Side-chain replacements in a minibinder against a hemerythrin-like protein

The target was a hemerythrin-like domain-containing protein from Cyanophyceae.

Target sequence: MSFDMYSGNLHDAIHPHEEYLLAIAANAPKKYPELTALRDRFYDDPRISVEQCDALLHELIDLLSDHVNKNDIISVNLISRLLSFFSLARRSDRAIVCKSD

Starting binder sequence: MKKYSKKEKSFSKNPSPEEEKELNKLVVELVKELKKLLSSKDYKEYKKRVKKIRAKIKKIEKDFDISESLKEFLKRIEIILAN

Computed backbone of the complex, before any changes:
Amino acid sequence: MSFDMYSGNLHDAIHPHEEYLLAIAANAPKKYPELTALRDRFYDDPRISVEQCDALLHELIDLLSDHVNKNDIISVNLISRLLSFFSLARRSDRAIVCKSD
Amino acid sequence: MKKYSKKEKSFSKNPSPEEEKELNKLVVELVKELKKLLSSKDYKEYKKRVKKIRAKIKKIEKDFDISESLKEFLKRIEIILAN
Repeated sequence: MSFDMYSGNLHDAIHPHEEYLLAIAANAPKKYPELTALRDRFYDDPRISVEQCDALLHELIDLLSDHVNKNDIISVNLISRLLSFFSLARRSDRAIVCKSD
Repeated sequence: MKKYSKKEKSFSKNPSPEEEKELNKLVVELVKELKKLLSSKDYKEYKKRVKKIRAKIKKIEKDFDISESLKEFLKRIEIILAN
């Protein structure tokens, strides 16, 4: 089962083995409020607004920085994949539609 | 598929501790510049930062024999820069 994200024809997913990244963010909810909120709504088919996407981009950069500092290359690549998805999605100036299944 | 390279846990293709440390430092600096890019106050500053980040990517690719993991990371950074 995966958490699917769509922006028009653009698609990415958070797979079960990748969900740990959201759990890490949720351990610091003041630093990662939008990633925490996304995790909290994970099974509610959330919509990610343009404003939330902008905030997620900043939070993902901070998360990326933390994992580069730890030399955690697997997490670095996962974070960069998500970062590139949200960056491309942001350009369409429309909400991202999510499906849990 | 769930396949990925087992040996792609390093930034260098043939890692030594010193080369990996140097690459890690450069990637840290690249991410710091990317963070500043997102906070750019105008298009002139934005363009300046894009050029700086691209120069850092070129230096990494030129000076090091980098792993597929790092190549993929840099490719994804280029996607972010393409505005």

All structures and binding outcomes here were computed, and none should be taken as an experimental measurement.

The first variant combined E20Y, I79D and N83D. In the starting binder, the initial reference, I79 lay against target L88, while E20 and N83 grazed target N71 and R91, respectively. In this variant, predicted binding was far weaker. Y20 and D79 hydrogen-bonded to target N71 and S84, but D83 found no steady partner, and binder N24 lost its bond to the backbone of target V68. A carboxylate against leucine was plausibly costly, though its effect was not isolated.

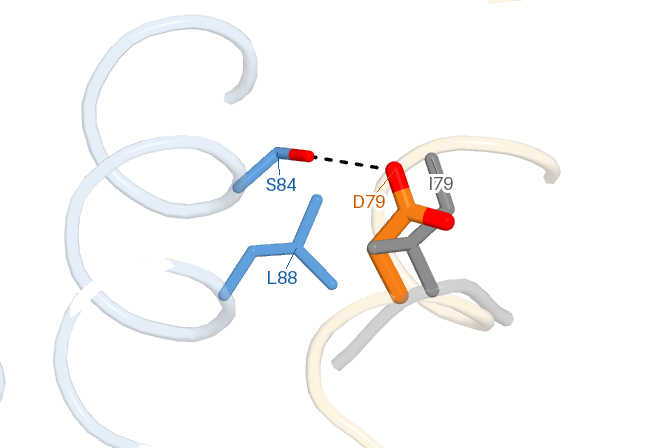
I79D beside target S84 and L88, with the old side chain gray, the new one orange and target residues blue. Each close-up shows one of several predicted models, with close polar atoms joined by dashes; the text follows the consensus of the predictions, so the two can differ.

L34Q changed a leucine on the binder's second helix that rested on target I61. The result was a much looser predicted binder than the reference. It could not be placed reliably on the target, suggesting that a polar amide was a poor substitute in this hydrophobic contact.

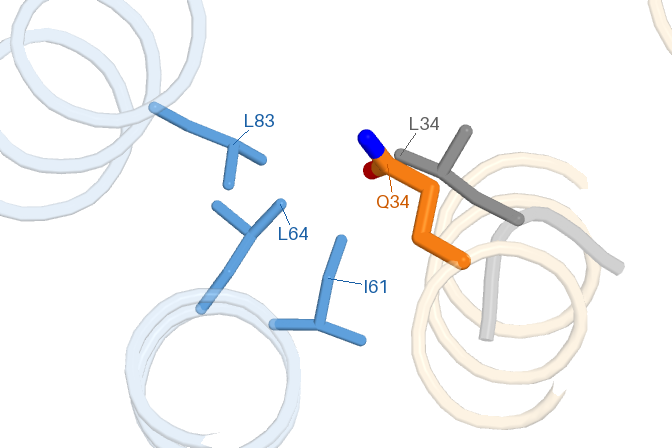
L34Q laid onto the reference pose, with target I61, L64 and L83.

V28L lengthened a side chain on the same helix that touched target V68. I read the prediction as a gain for binding. Leucine kept that contact and also reached target S65 and N69, probably covering surface that valine was too short to reach. This variant became the reference.

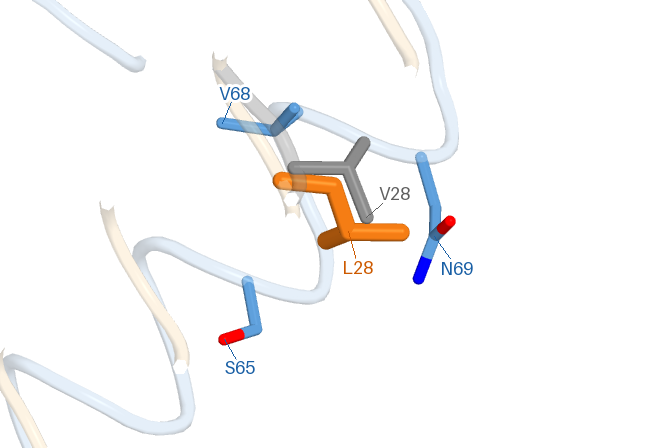
V28L with target S65, V68 and N69.

E8D, I80V and N83H came together. Binder E8 skimmed target I73 and I74, I80 sat against target L83, S84 and S87, and N83 now leaned on target R91. Modelled binding was about as strong as in the reference, which was kept. V80 gave up target S84 and S87, while H83 and the backbone of binder I79 hydrogen-bonded to target R91. Losses and gains may have cancelled.

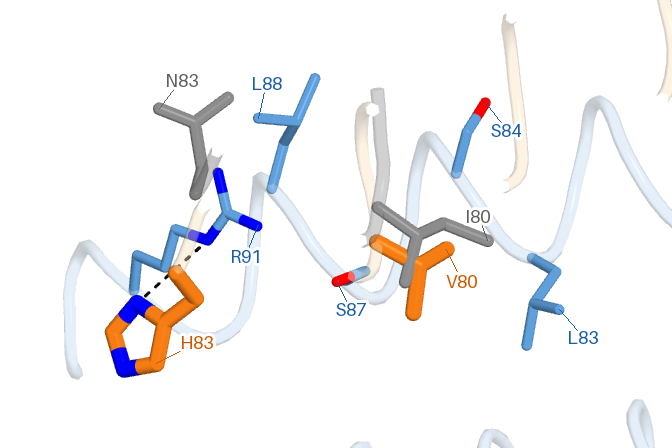
I80V and N83H with target L83, S84, S87, L88 and R91.

L34S returned to the leucine on target I61, and the resulting binder was predicted to hold far more loosely than the reference. Again no dependable arrangement emerged. With both a small and a larger polar residue faring badly, leucine's hydrophobic bulk seemed important.

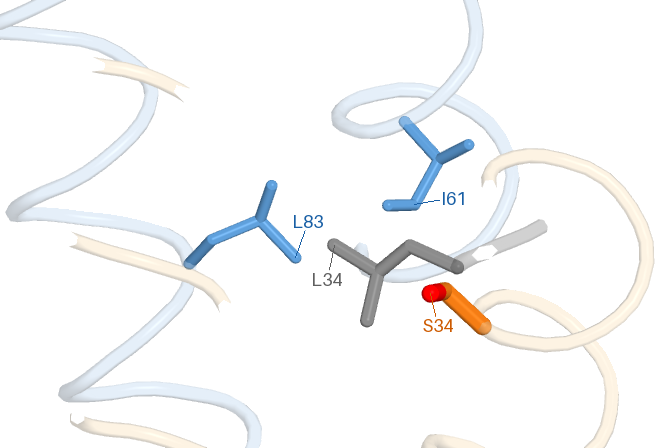
L34S with target I61 and L83.

Next came E8A, K35E and N83L. Binder K35 lay on target I61 and formed a salt bridge with target D62, E8 was peripheral, and N83 contacted target R91. As I saw it, this was a large predicted loss. E35 put a negative charge beside target D62, binder L34 lost contact with target I61, and the new leucine met target S87 and R91. Repulsion was the likeliest cause, although the other replacements could have contributed.

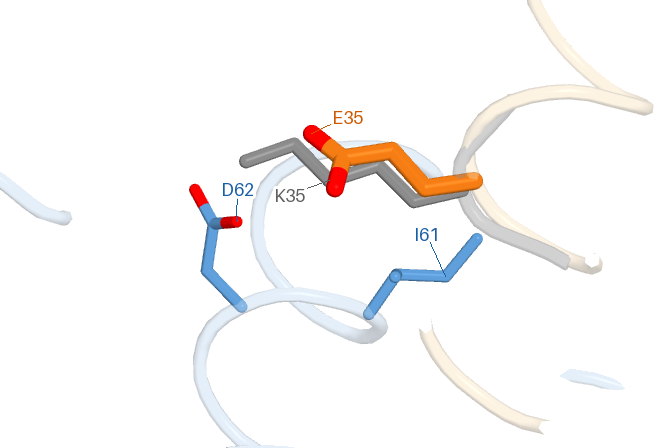
K35E with target I61 and D62.

V27A, E72K and R76N were tried together. Binder V27 touched target V68, E72 brushed target N77, and R76 lay along target S80 and R81. The computed association was about as strong as in the reference, so none was carried forward. A27 largely withdrew from target V68, while N76 hydrogen-bonded to target S80 and binder V31 reached target I61, perhaps in compensation.

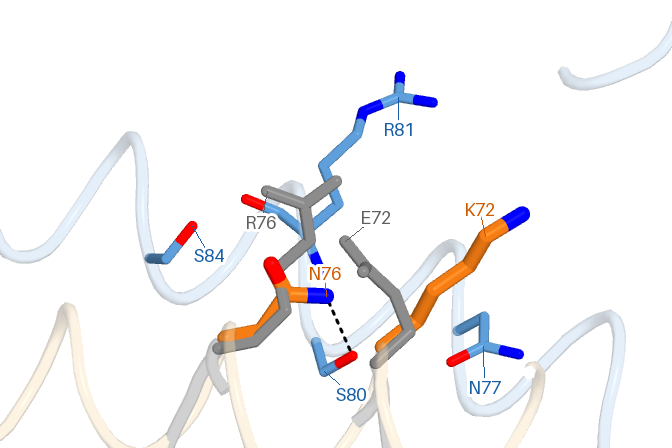
R76N and E72K with target N77, S80, R81 and S84.

R76L alone replaced the arginine lying on target S80 and R81. It gave a far looser binder than the reference in the prediction. Leucine touched only S80, and binder F73 lost its backbone hydrogen bond to target N77. Since asparagine had been tolerated, this polar patch probably called for a polar partner more than a long one.

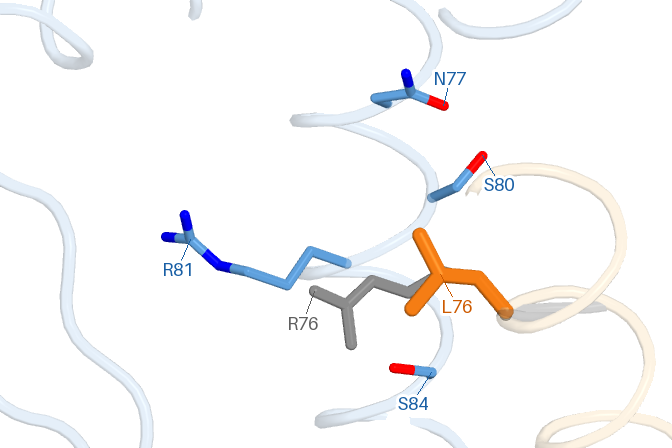
R76L with target N77, S80, R81 and S84.

E8S shortened the first-helix glutamate at the fringe of target I73 and I74. I took it as a non-event for predicted binding, and the reference stood. Serine only grazed I73, so there was apparently little to gain or lose.

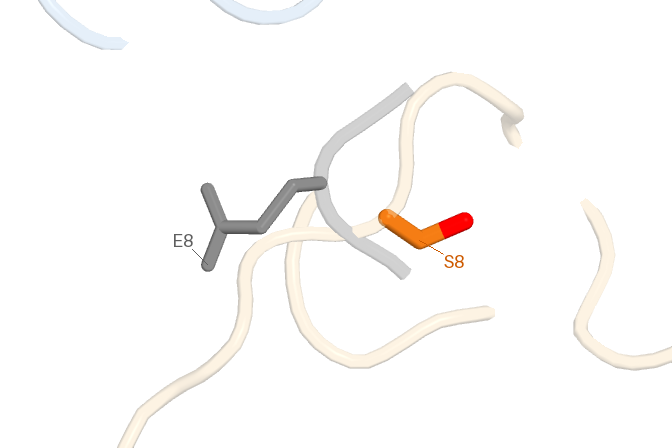
E8S, with no target residue near enough to draw.

F73E, I79D and N83W followed. Binder F73, on the fourth helix, nestled against target L64, V76 and S80, I79 against target S84 and L88, and N83 against target R91. In this variant, expected binding was far weaker than in the reference. No trustworthy complex was obtained. Putting charges into hydrophobic contacts was a likely cause, but the blame could not be apportioned.

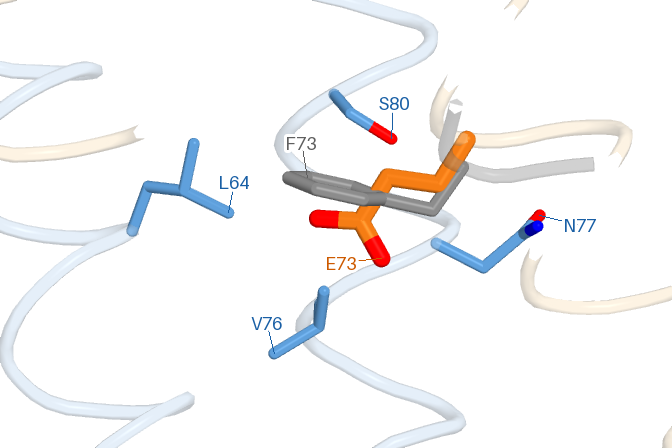
F73E with target L64, V76, N77 and S80.

E8G removed the side chain that skimmed target I73 and I74. The resulting binder was modelled as about as tight as the reference, which stayed. Glycine remained marginal to the interface, and binder S69 lost its contact with target I73 at no evident cost. Position 8 seemed to contribute little.

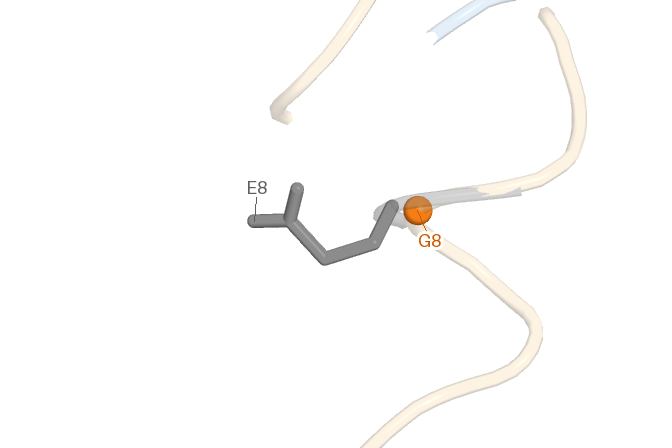
E8G, with no target residue within drawing range.

F73Y added a hydroxyl to the ring seated on target L64, V76 and S80. By my reading, it was a large loss for predicted binding. Tyrosine kept the same partners, and binder I80 lost touch with target S87, which hardly explained so large an effect. The hydroxyl may have been costly to bury.

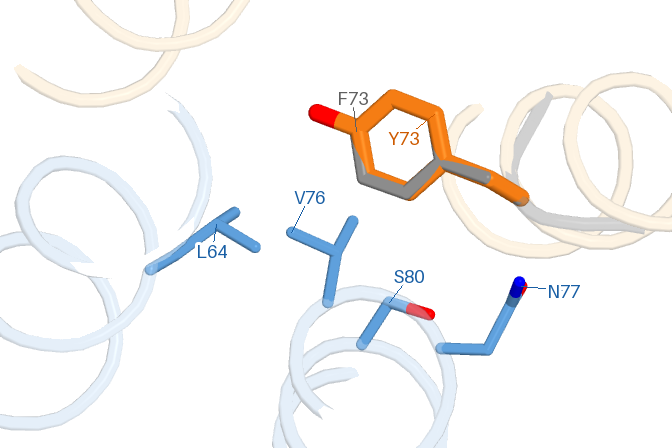
F73Y with target L64, V76, N77 and S80.

L38V shortened a residue contacting target L57, H58 and I61. Predicted binding in this variant roughly matched the reference, and it was not adopted. Valine no longer reached L57, but binder S39 gained a hydrogen bond to target H58, possibly offsetting that.

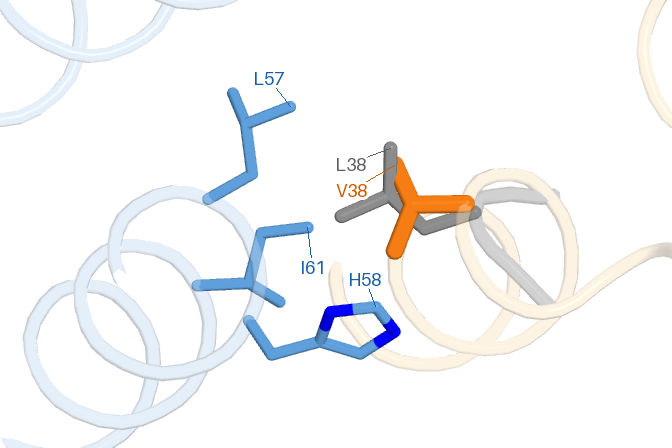
L38V with target L57, H58 and I61.

N24L, V31N and L34I all fell on the second helix. Binder N24 hydrogen-bonded to target N71 and the V68 backbone, V31 touched target L64 and S65, and L34 touched target I61. The product was a much looser computed binder than the reference. L24 lay on target V68 without those bonds, N31 bonded to target S65 while pressing against I61 and L64, and I34 retained target I61. Lost hydrogen bonds, an amide among hydrophobic residues or isoleucine's branching could each have mattered.

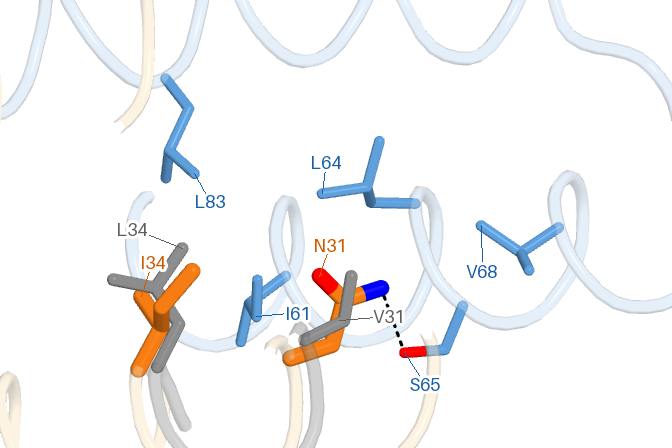
V31N and L34I with target I61, L64, S65, V68 and L83.

K9L replaced a lysine that only brushed target I73 in the reference. To my eye, the prediction was essentially unchanged, and the reference remained. Leucine settled on target I74, a contact perhaps too peripheral to add much.

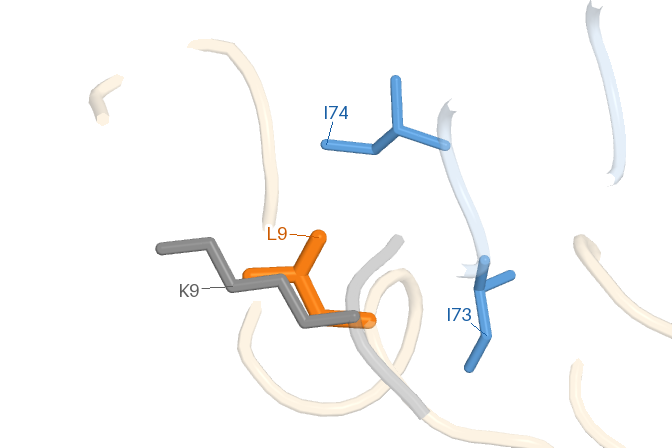
K9L with target I73 and I74.

V31T, S39N and S69Q were combined. Binder V31 sat on target L64 and S65, S39 grazed target H58, and S69 contacted target I73 and N77. Modelled binding here was about equal to that of the reference, which was retained. T31 kept target L64 and hydrogen-bonded to S65, N39 stayed marginal, and Q69 added contact with target I74 and a side-chain bond to N77. The new hydrogen bonds may merely have replaced bonds to water.

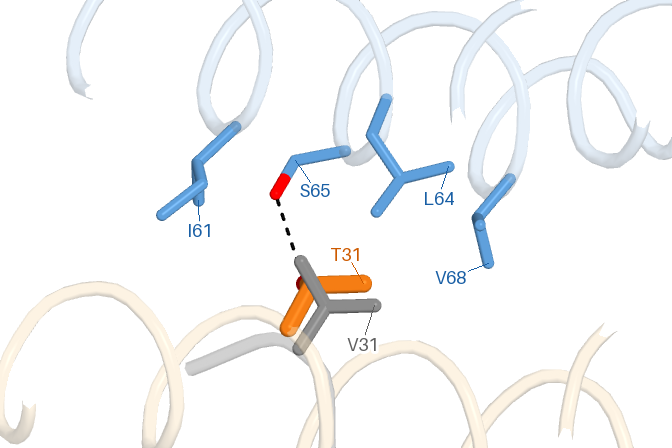
V31T with target I61, L64, S65 and V68.

K9R, N24Q and R76N came next. Binder K9 brushed target I73, N24 bonded to target V68 and N71, and R76 lay on target S80 and R81. The resulting binder was predicted to be tighter than the reference, and all three replacements were kept. R9 reached target I74, Q24 hydrogen-bonded to the backbone of target V68 and N69, and N76 bonded to target S80 while still touching R81. Glutamine's extra reach may have helped, but no variant isolated it.

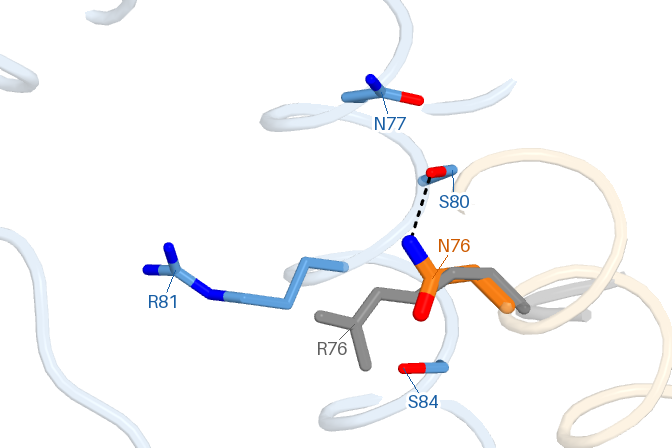
R76N with target N77, S80, R81 and S84.

The best design overall carried K9R, N24Q, V28L and R76N, with a confidently modelled interface and better predicted binding than the start.

Final binder sequence: MKKYSKKERSFSKNPSPEEEKELQKLVLELVKELKKLLSSKDYKEYKKRVKKIRAKIKKIEKDFDISESLKEFLKNIEIILAN

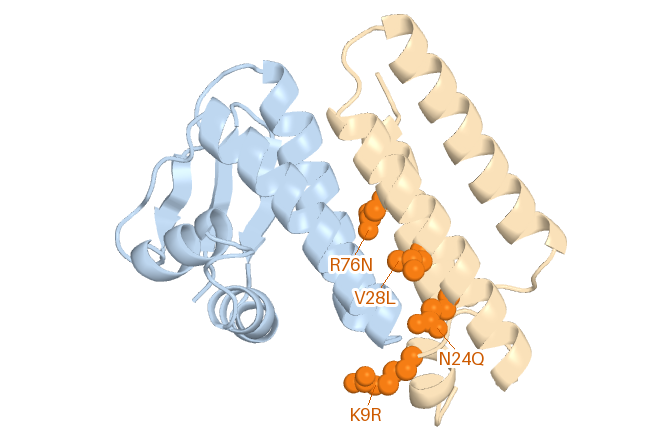
The final complex, with the target pale blue, the binder pale orange and the side chains changed by K9R, N24Q, V28L and R76N as orange spheres.

The predictions favored a binder whose second and fourth helices laid hydrophobic side chains along the target's helical surface: L34 on target I61, L28 on target V68, and F73 on target L64 and V76. Binder V31, L38, I79 and I80 extended that packing, although threonine at 31 and valine at 38 or 80 were tolerated. Around it, on evidence mostly from combined replacements, they favored lysine at 35 opposite target D62, an amide at 24 reaching the target backbone, and a polar residue at 76 beside target S80. Binder position 8 was permissive. They disfavored polar residues at 34, tyrosine at 73 and leucine at 76, and, less certainly, acidic residues at 35, 73 and 79.